# Shaping a nanobody against an ascovirus endonuclease

The target, a 13 kDa GIY-YIG-like endonuclease from Ascovirus: MADKNGWKLYMIQMVNGNIYTGASKDVERRFKMHCSGRGAKCLRGAQGLRLIWTSDETFTKSEALSLEYRLKRACDHHAKLIVSYCRPKDVRAFLSMTRKERSEMLKMKAAE

The starting binder, a nanobody (VHH) of 112 residues: EVQLVESGGGLVQAGGSLRLSCVASGIDLGLLAMAWYRQPPGNERDWVATIDILGTGYADSVKGRFTVSRDNAKNTLYLQMNSLEPEDTATYYCWDGVNKIWGQGTLVTVSS

In silico complex, binder last:
Amino acid sequence: MADKNGWKLYMIQMVNGNIYTGASKDVERRFKMHCSGRGAKCLRGAQGLRLIWTSDETFTKSEALSLEYRLKRACDHHAKLIVSYCRPKDVRAFLSMTRKERSEMLKMKAAE
Amino acid sequence: EVQLVESGGGLVQAGGSLRLSCVASGIDLGLLAMAWYRQPPGNERDWVATIDILGTGYADSVKGRFTVSRDNAKNTLYLQMNSLEPEDTATYYCWDGVNKIWGQGTLVTVSS
Repeated sequence: MADKNGWKLYMIQMVNGNIYTGASKDVERRFKMHCSGRGAKCLRGAQGLRLIWTSDETFTKSEALSLEYRLKRACDHHAKLIVSYCRPKDVRAFLSMTRKERSEMLKMKAAE
Repeated sequence: EVQLVESGGGLVQAGGSLRLSCVASGIDLGLLAMAWYRQPPGNERDWVATIDILGTGYADSVKGRFTVSRDNAKNTLYLQMNSLEPEDTATYYCWDGVNKIWGQGTLVTVSS
């Protein structure tokens, strides 16, 4: 089966600090669409959008959409800040962490 | 137990300045997302400013006049309010988005 990896996960922060999670094969192009108001409904009309994280890993489309769903449902705002700040290399491992483990990761990263 | 206590409100003439404080107990502010909201008389709470580990953000109505900051050693969140206008009259609340805790509020009245 041909390699269908090329999808990445990403996060955008709005000016009020709220974080949008997405998946795309071309994050740069998708981010430009969000900035022009042609992207996600919740980002239309928003000013000062910042692309704060793009995953290091690539995924198939179906993997990326599944992980996007899990990030949206299983991560509160604090967890999304940790992802954006700590930039974990393994998204699935991050999703399996407890709140304590994630908080410890943040403390270690902040102390660098 | 987690508590947030605002102070620094009062009566000020238009064009004046105030600094609001929010002292946290039972939690370490340094790694949290914190925000200021305000509730004008007879109105809903409106977002004012946010500070988190990624940076700060401001509502358009206060940008350039208000500055959010924090002092981790004192476990205190601040809102410096300059060039105050009568429309800034409101009860100001600090908000901890992680524990979903509001402070009691501090009243700011700006006279013309």

The site has two sides. On one, target helices present H78, L81, S84, Y85, L106 and K107, joined by I52 from a strand, and binder L31, I53, L54 and V98 lie against them. On the other, binder W47, T50 and D52 meet a more polar edge formed by target Q13 and the loop carrying V15 and N16.

Numbering is sequential along each chain and follows no antibody scheme. All structures and outcomes here come from a structural model, so they are plausible predictions that no experiment has checked. Each candidate makes a few swaps in the baseline, the best design so far.

## 1. L32M, L54Y, V98L

Binder L54, in CDR2, nestles among target I52, L81, S84 and Y85. V98, in CDR3, rests on target H78, which L32 in CDR1 only grazes. With all three swapped, predicted affinity is far lower, and the starting design remains the baseline.

The model finds no reliable placement for this candidate, so its contacts cannot explain the loss.

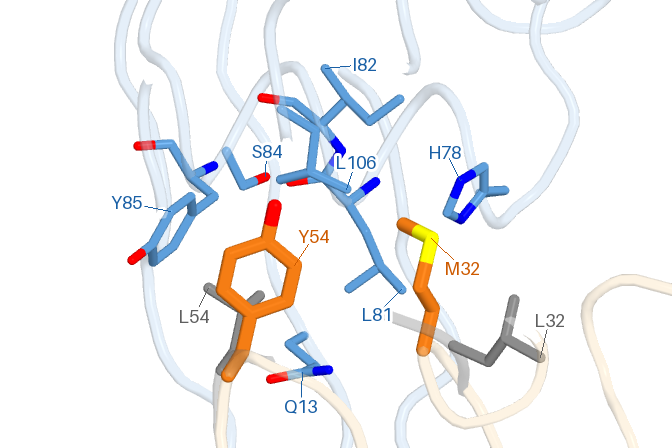
L54Y and L32M laid onto the earlier pose near target H78, L81 and Y85, with old side chains gray, new ones orange and target residues blue. In every panel, a dashed line is a polar contact in that particular model; the text counts only contacts that most of the models share.

## 2. L31Y, I53V, G97K

In CDR1, L31 touches target L106 and K107, while I53 in CDR2 touches target Y85 and L106. G97 in CDR3 has no lasting partner. The calculation strongly favors this candidate, which becomes the baseline.

Y31 extends to target A110, and V53 keeps the contacts of isoleucine. K97 hydrogen-bonds to target N18 and lies against H77. Putting an idle position to work is a plausible source of the gain, though this comparison cannot separate the swaps.

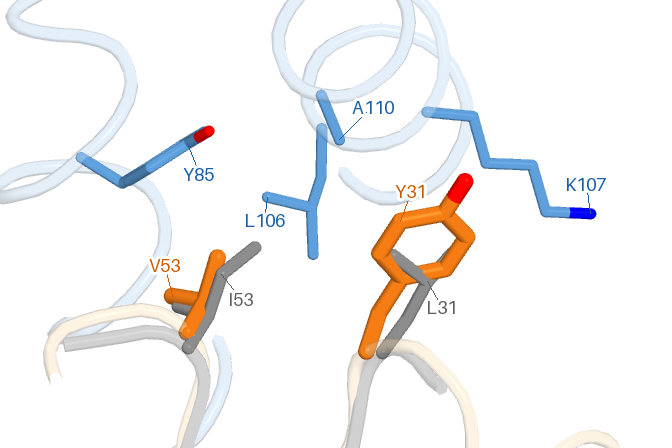
L31Y and I53V beside target Y85, L106, K107 and A110.

## 3. Y31L, T50F, V98L

Binder Y31 covers target L106, K107 and A110, and V98 meets target H78. T50, in CDR2, leans on target N16 and hydrogen-bonds to its backbone. The candidate is predicted to bind worse and is dropped.

Both leucines keep their predecessors' partners. F50 touches target N16 and G17, but its ring cannot replace the hydroxyl's hydrogen bond, which may account for the loss.

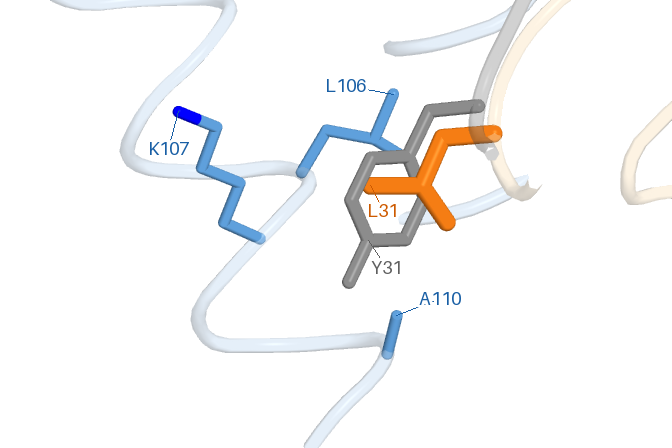
Y31L beside target L106, K107 and A110.

## 4. G57N, V98F

G57, in CDR2, brushes target V15, and binder V98 sits on target H78. These swaps are predicted to weaken binding greatly, so the baseline stands.

N57 presses on V15, and F98 reaches target R99 as well as H78. Meanwhile, binder T50 no longer rests against target N16. The added bulk may shift the nanobody, gaining local contacts at the expense of overall fit.

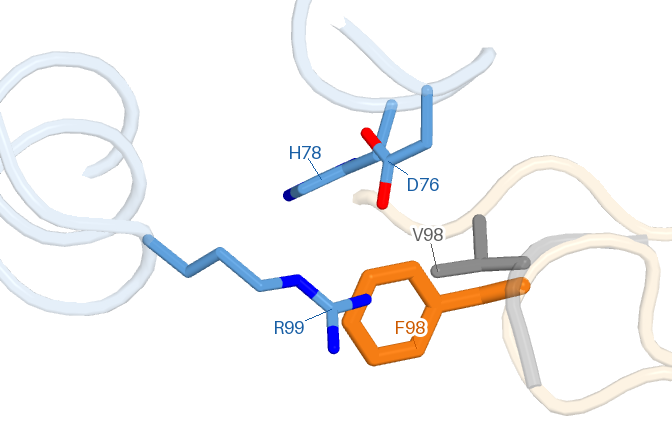
V98F with target D76, H78 and R99.

## 5. A33P, T50I

A33, in CDR1, lies just within reach of target H77 and L81, while binder T50 bonds to the backbone of target N16. The pair is disfavored by the calculation and is not kept.

P33 makes fuller contact with H77 and L81, and I50 touches target N16 and G17. As in candidate 3, a nonpolar residue at binder position 50 gives up a hydrogen bond. Proline may also strain CDR1.

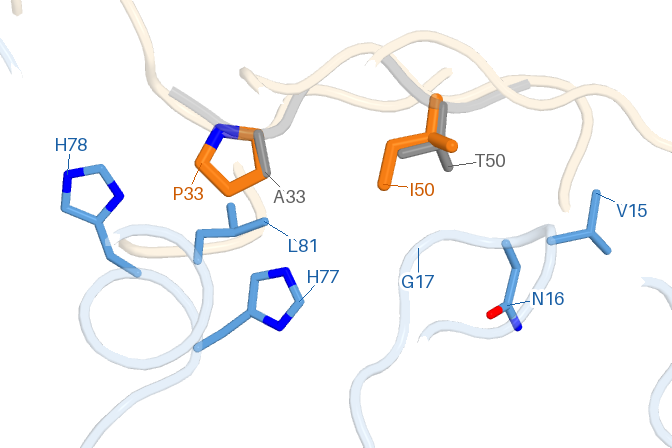
T50I and A33P near target N16, G17, H77 and L81.

## 6. L32K, A33L, D52Y

Binder L32 skims target H78, and A33 skims target H77 and L81. D52, in CDR2, hydrogen-bonds to target Q13 and touches L81. Predicted affinity is much lower, leaving the baseline in place.

No trustworthy bound arrangement emerges. Larger side chains at binder positions 33 and 52 could crowd L81, but that is conjecture.

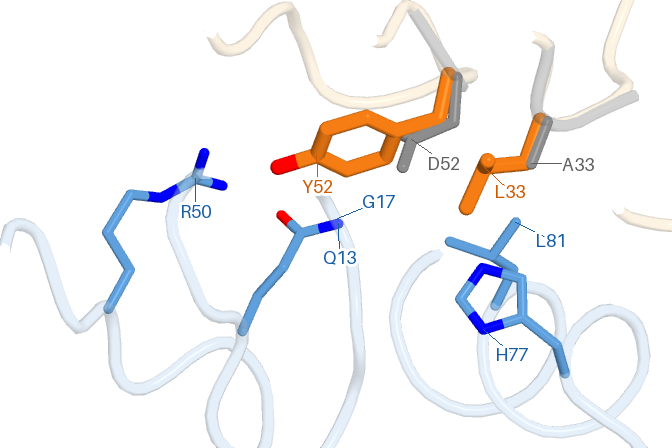
D52Y and A33L superimposed on the earlier pose, with target Q13, H77 and L81.

## 7. Y31L, V53I, K97Q

Binder Y31 lies on target L106, K107 and A110, V53 on target Y85 and L106, and K97 engages target N18 and H77. Predicted affinity is essentially unchanged, and the baseline is retained.

L31 loses A110, I53 touches target L81 and Y85, and Q97 keeps H77 without the bond to N18. Notice that this candidate is simply the starting sequence plus G97Q, yet it matches a baseline predicted to bind far better than the start. Filling position 97 therefore seems sufficient for that gain, even without a positive charge.

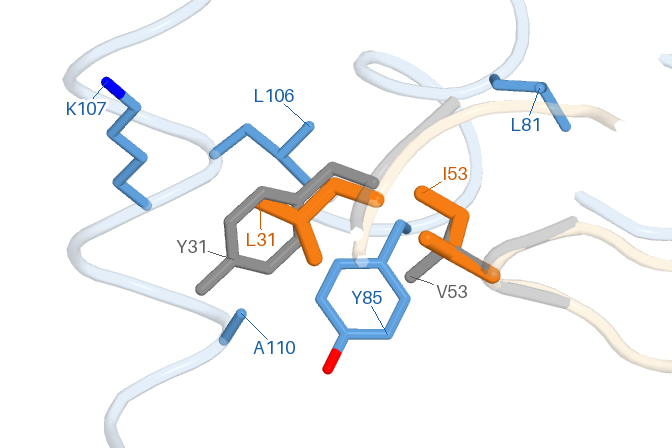
Y31L and V53I with target L81, Y85, L106, K107 and A110.

## 8. D52S, L54F

Binder D52 bonds to target Q13, and L54 occupies the patch of target I52, L81 and Y85. The calculation strongly disfavors this candidate, and it is set aside.

Its placement is too uncertain to yield contacts. Serine may be too short to reach Q13, but neither swap is tested alone.

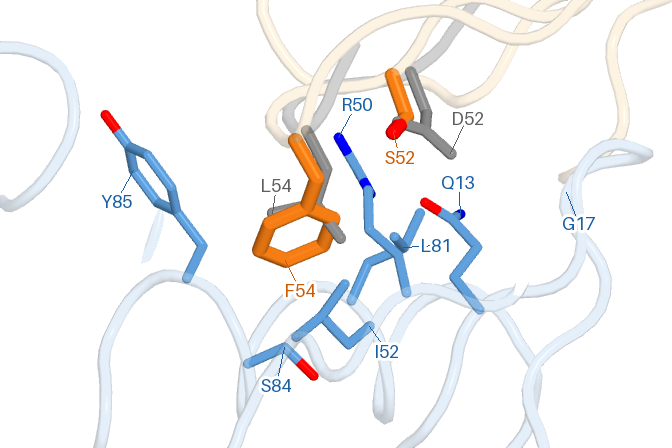
L54F and D52S near target Q13, I52, L81 and Y85.

## 9. A33R, G57K

Two small binder residues become long and positively charged. A33 has only glancing contact with target H77 and L81, as G57 does with target V15. The candidate is predicted to bind far worse, and the baseline holds.

Again the model cannot place the nanobody with confidence. One possibility is that these positions lack room: light contact need not mean empty space.

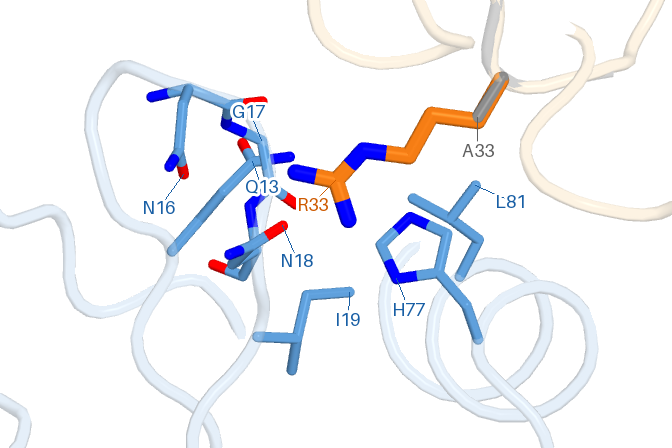
A33R overlaid on the earlier pose, with target N18, H77 and L81.

## 10. G57R, Y58D

The CDR2 neighbors G57 and Y58 both graze target V15. Swapping them is predicted to weaken binding sharply, so neither change is kept.

R57 hydrogen-bonds to the backbone of target V15 and G48, but also lies against the like-charged target R50. D58 has no stable contact. Binder L32 settles onto target H78, while T50 slips off target N16, as in candidate 4. Repulsion, a shifted pose or loss of the tyrosine may outweigh the new bonds.

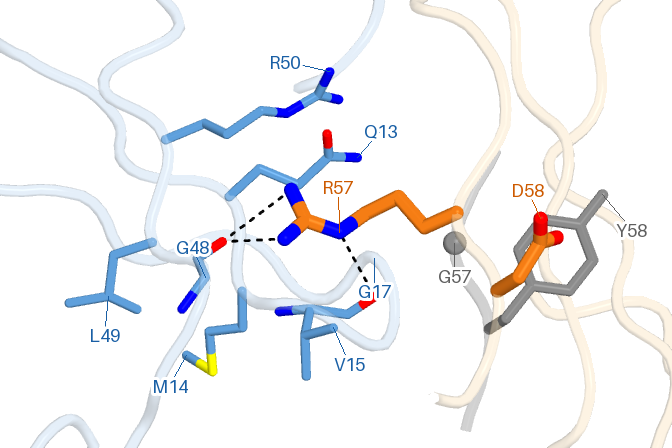
G57R and Y58D beside target V15, G48 and R50.

## 11. D52N, K97D

Binder D52 hydrogen-bonds to target Q13, and K97 bonds to target N18 while resting on H77. Predicted affinity is far lower, and the baseline carries on.

N52 still touches target L81 but loses Q13. D97 bonds to H77 instead of N18 and no longer lies along the histidine. Either loss could matter, and aspartate may be too short to serve as lysine or glutamine does.

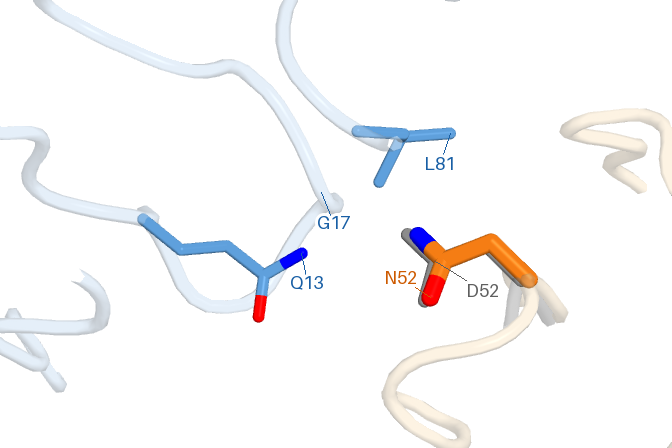
D52N with target Q13, G17 and L81.

## 12. T50R, V98D

Binder T50 holds the backbone of target N16, and V98 makes nonpolar contact with target H78. This pair is predicted to strengthen binding and enters the baseline.

Binder R50 hydrogen-bonds to the backbone of target V15 and lies along N16 and G17. D98 adds a hydrogen bond to H78, and binder K97 now also rests on target N18. Unlike phenylalanine or isoleucine, arginine covers the loop while still bonding to it. Together these gains apparently outweigh its closeness to the target's own positively charged R50.

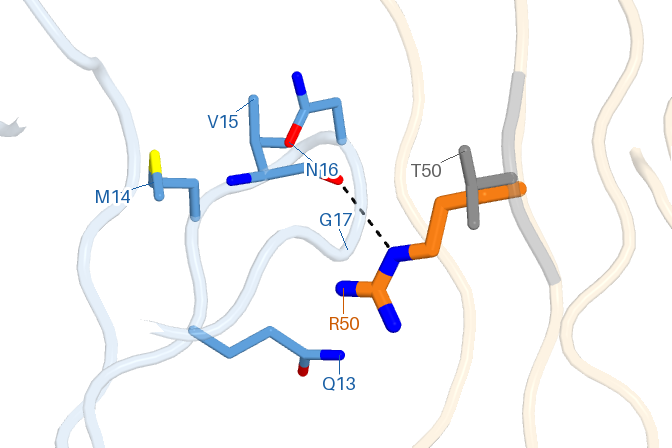
T50R beside target V15, N16 and G17.

## 13. L32Y, V53L, Y58V

Binder L32 and Y58 lightly touch target H78 and V15, respectively, and V53 sits on target Y85 and L106. The calculation shows no clear preference, so the baseline stays.

Y32 lies against H78, L53 adds target L81, and V58 remains marginal. Binder D98 gains a bond to target H77, but Y31 and K97 pack less against target A110 and N18. The gains and losses may cancel.

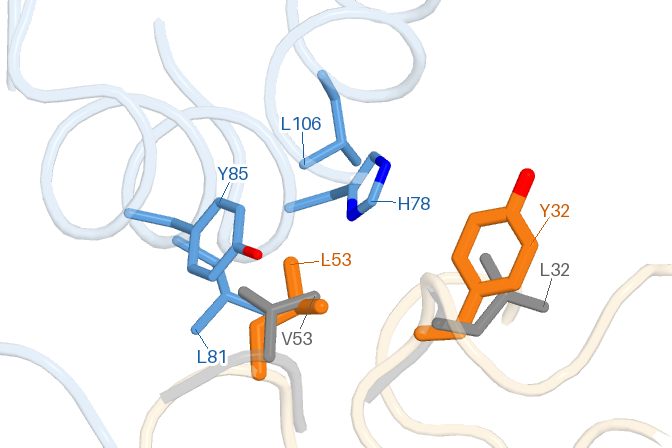
V53L and L32Y with target H78, L81, Y85 and L106.

## 14. Y31L, L54F

In the baseline, Y31 touches target L106, K107 and A110, and L54 touches target I52, L81 and Y85. The candidate is predicted to bind better and becomes the baseline.

L31 keeps the same partners. F54 adds target S84, its backbone hydrogen-bonds to target R50, and binder V53 now reaches L81. A fuller fit by the ring is the likely reason, although the swaps are not separated. L54F also appears in candidate 8, which casts suspicion on D52S there, though the surrounding sequence differs.

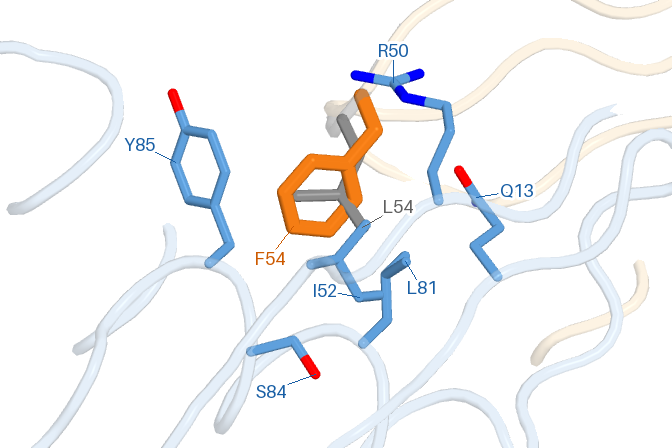
L54F among target R50, I52, L81, S84 and Y85.

## 15. R50I, F54R, Y58F

Binder R50 bonds to the backbone of target V15, a residue that Y58 brushes. F54 fills the patch of target I52, L81, S84 and Y85. Predicted affinity is lower, and the swaps are discarded.

I50 retains only contact with target N16, and F58 stays peripheral. R54 bonds to the backbone of S84, but loses Y85 and brings positive charge near target R50. Both the missing bond to the loop and a charge in a hydrophobic patch are plausible costs.

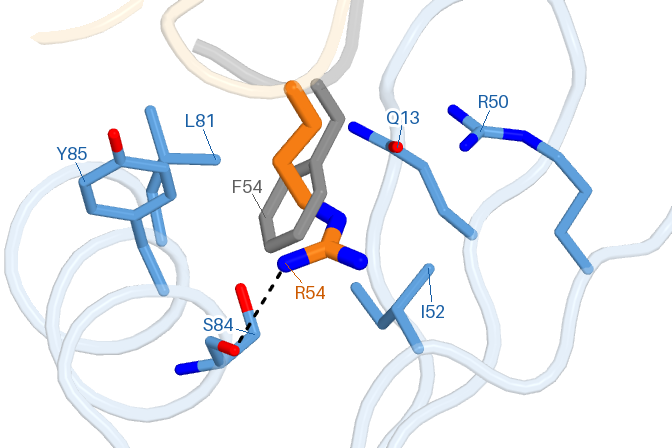
F54R among target R50, I52, L81, S84 and Y85.

## 16. D52N, K97R

Binder D52 engages target Q13 and L81, while K97 engages target N18 and H77. The calculation heavily disfavors this candidate, and the baseline is unchanged.

N52 keeps both contacts, R97 adds a bond to the backbone of target G17, and binder V53 loses L81. These modest changes do not explain so large a drop. D52N is shared with candidate 11, hinting that the negative charge matters.

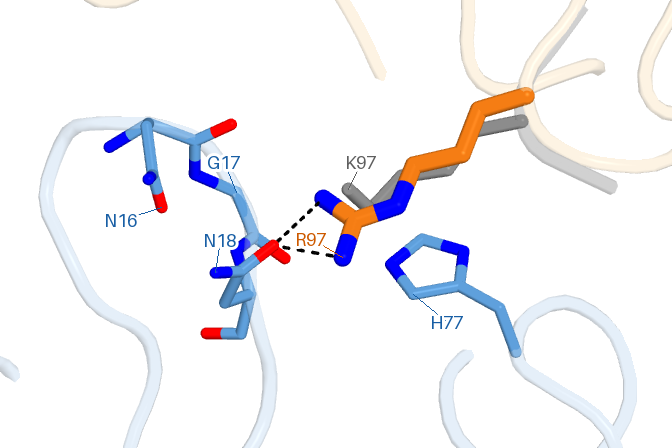
K97R with target N16, G17, N18 and H77.

## The resulting design

The best design is candidate 14: EVQLVESGGGLVQAGGSLRLSCVASGIDLGLLAMAWYRQPPGNERDWVARIDVFGTGYADSVKGRFTVSRDNAKNTLYLQMNSLEPEDTATYYCWDKDNKIWGQGTLVTVSS

It differs from the start by T50R, I53V, L54F, G97K and V98D, and its predicted affinity is far higher. The interface is modelled with confidence and also includes a hydrogen bond from binder N99 to target R99.

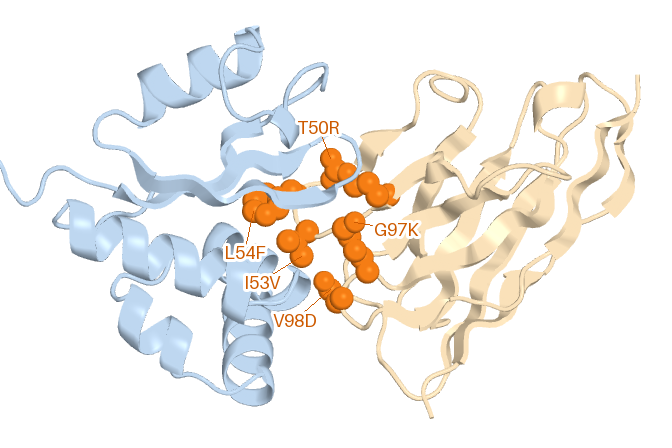
The whole final complex, with the target pale blue, the binder pale orange and side chains that differ from the start as orange spheres.

## What this target wants from a binder

On the hydrophobic side, the predictions favor a nonpolar residue at binder position 54, phenylalanine in the best design, against target I52, L81, S84 and Y85. Its neighbors seem more tolerant: valine, isoleucine or leucine at 53, and leucine or tyrosine at 31.

Along the polar edge, they favor a hydrogen-bond donor such as arginine at binder position 50, reaching the target loop's backbone while framework W47 rests on V15 and N16. They also favor keeping binder D52 opposite target Q13. In CDR3, they favor a long polar side chain at 97, lysine or glutamine, against target H77, and aspartate at 98 to bond with target H78.

The calculation disfavors candidates that replace binder D52, make position 50 nonpolar, enlarge A33 or G57, put a bigger hydrophobe at 98, or place arginine or tyrosine at 54. Each of these swaps comes with others, so the warnings are inferred from patterns. Extra contacts alone do not ensure higher predicted affinity: the favored designs add them while keeping hold of both the hydrophobic patch and the polar edge.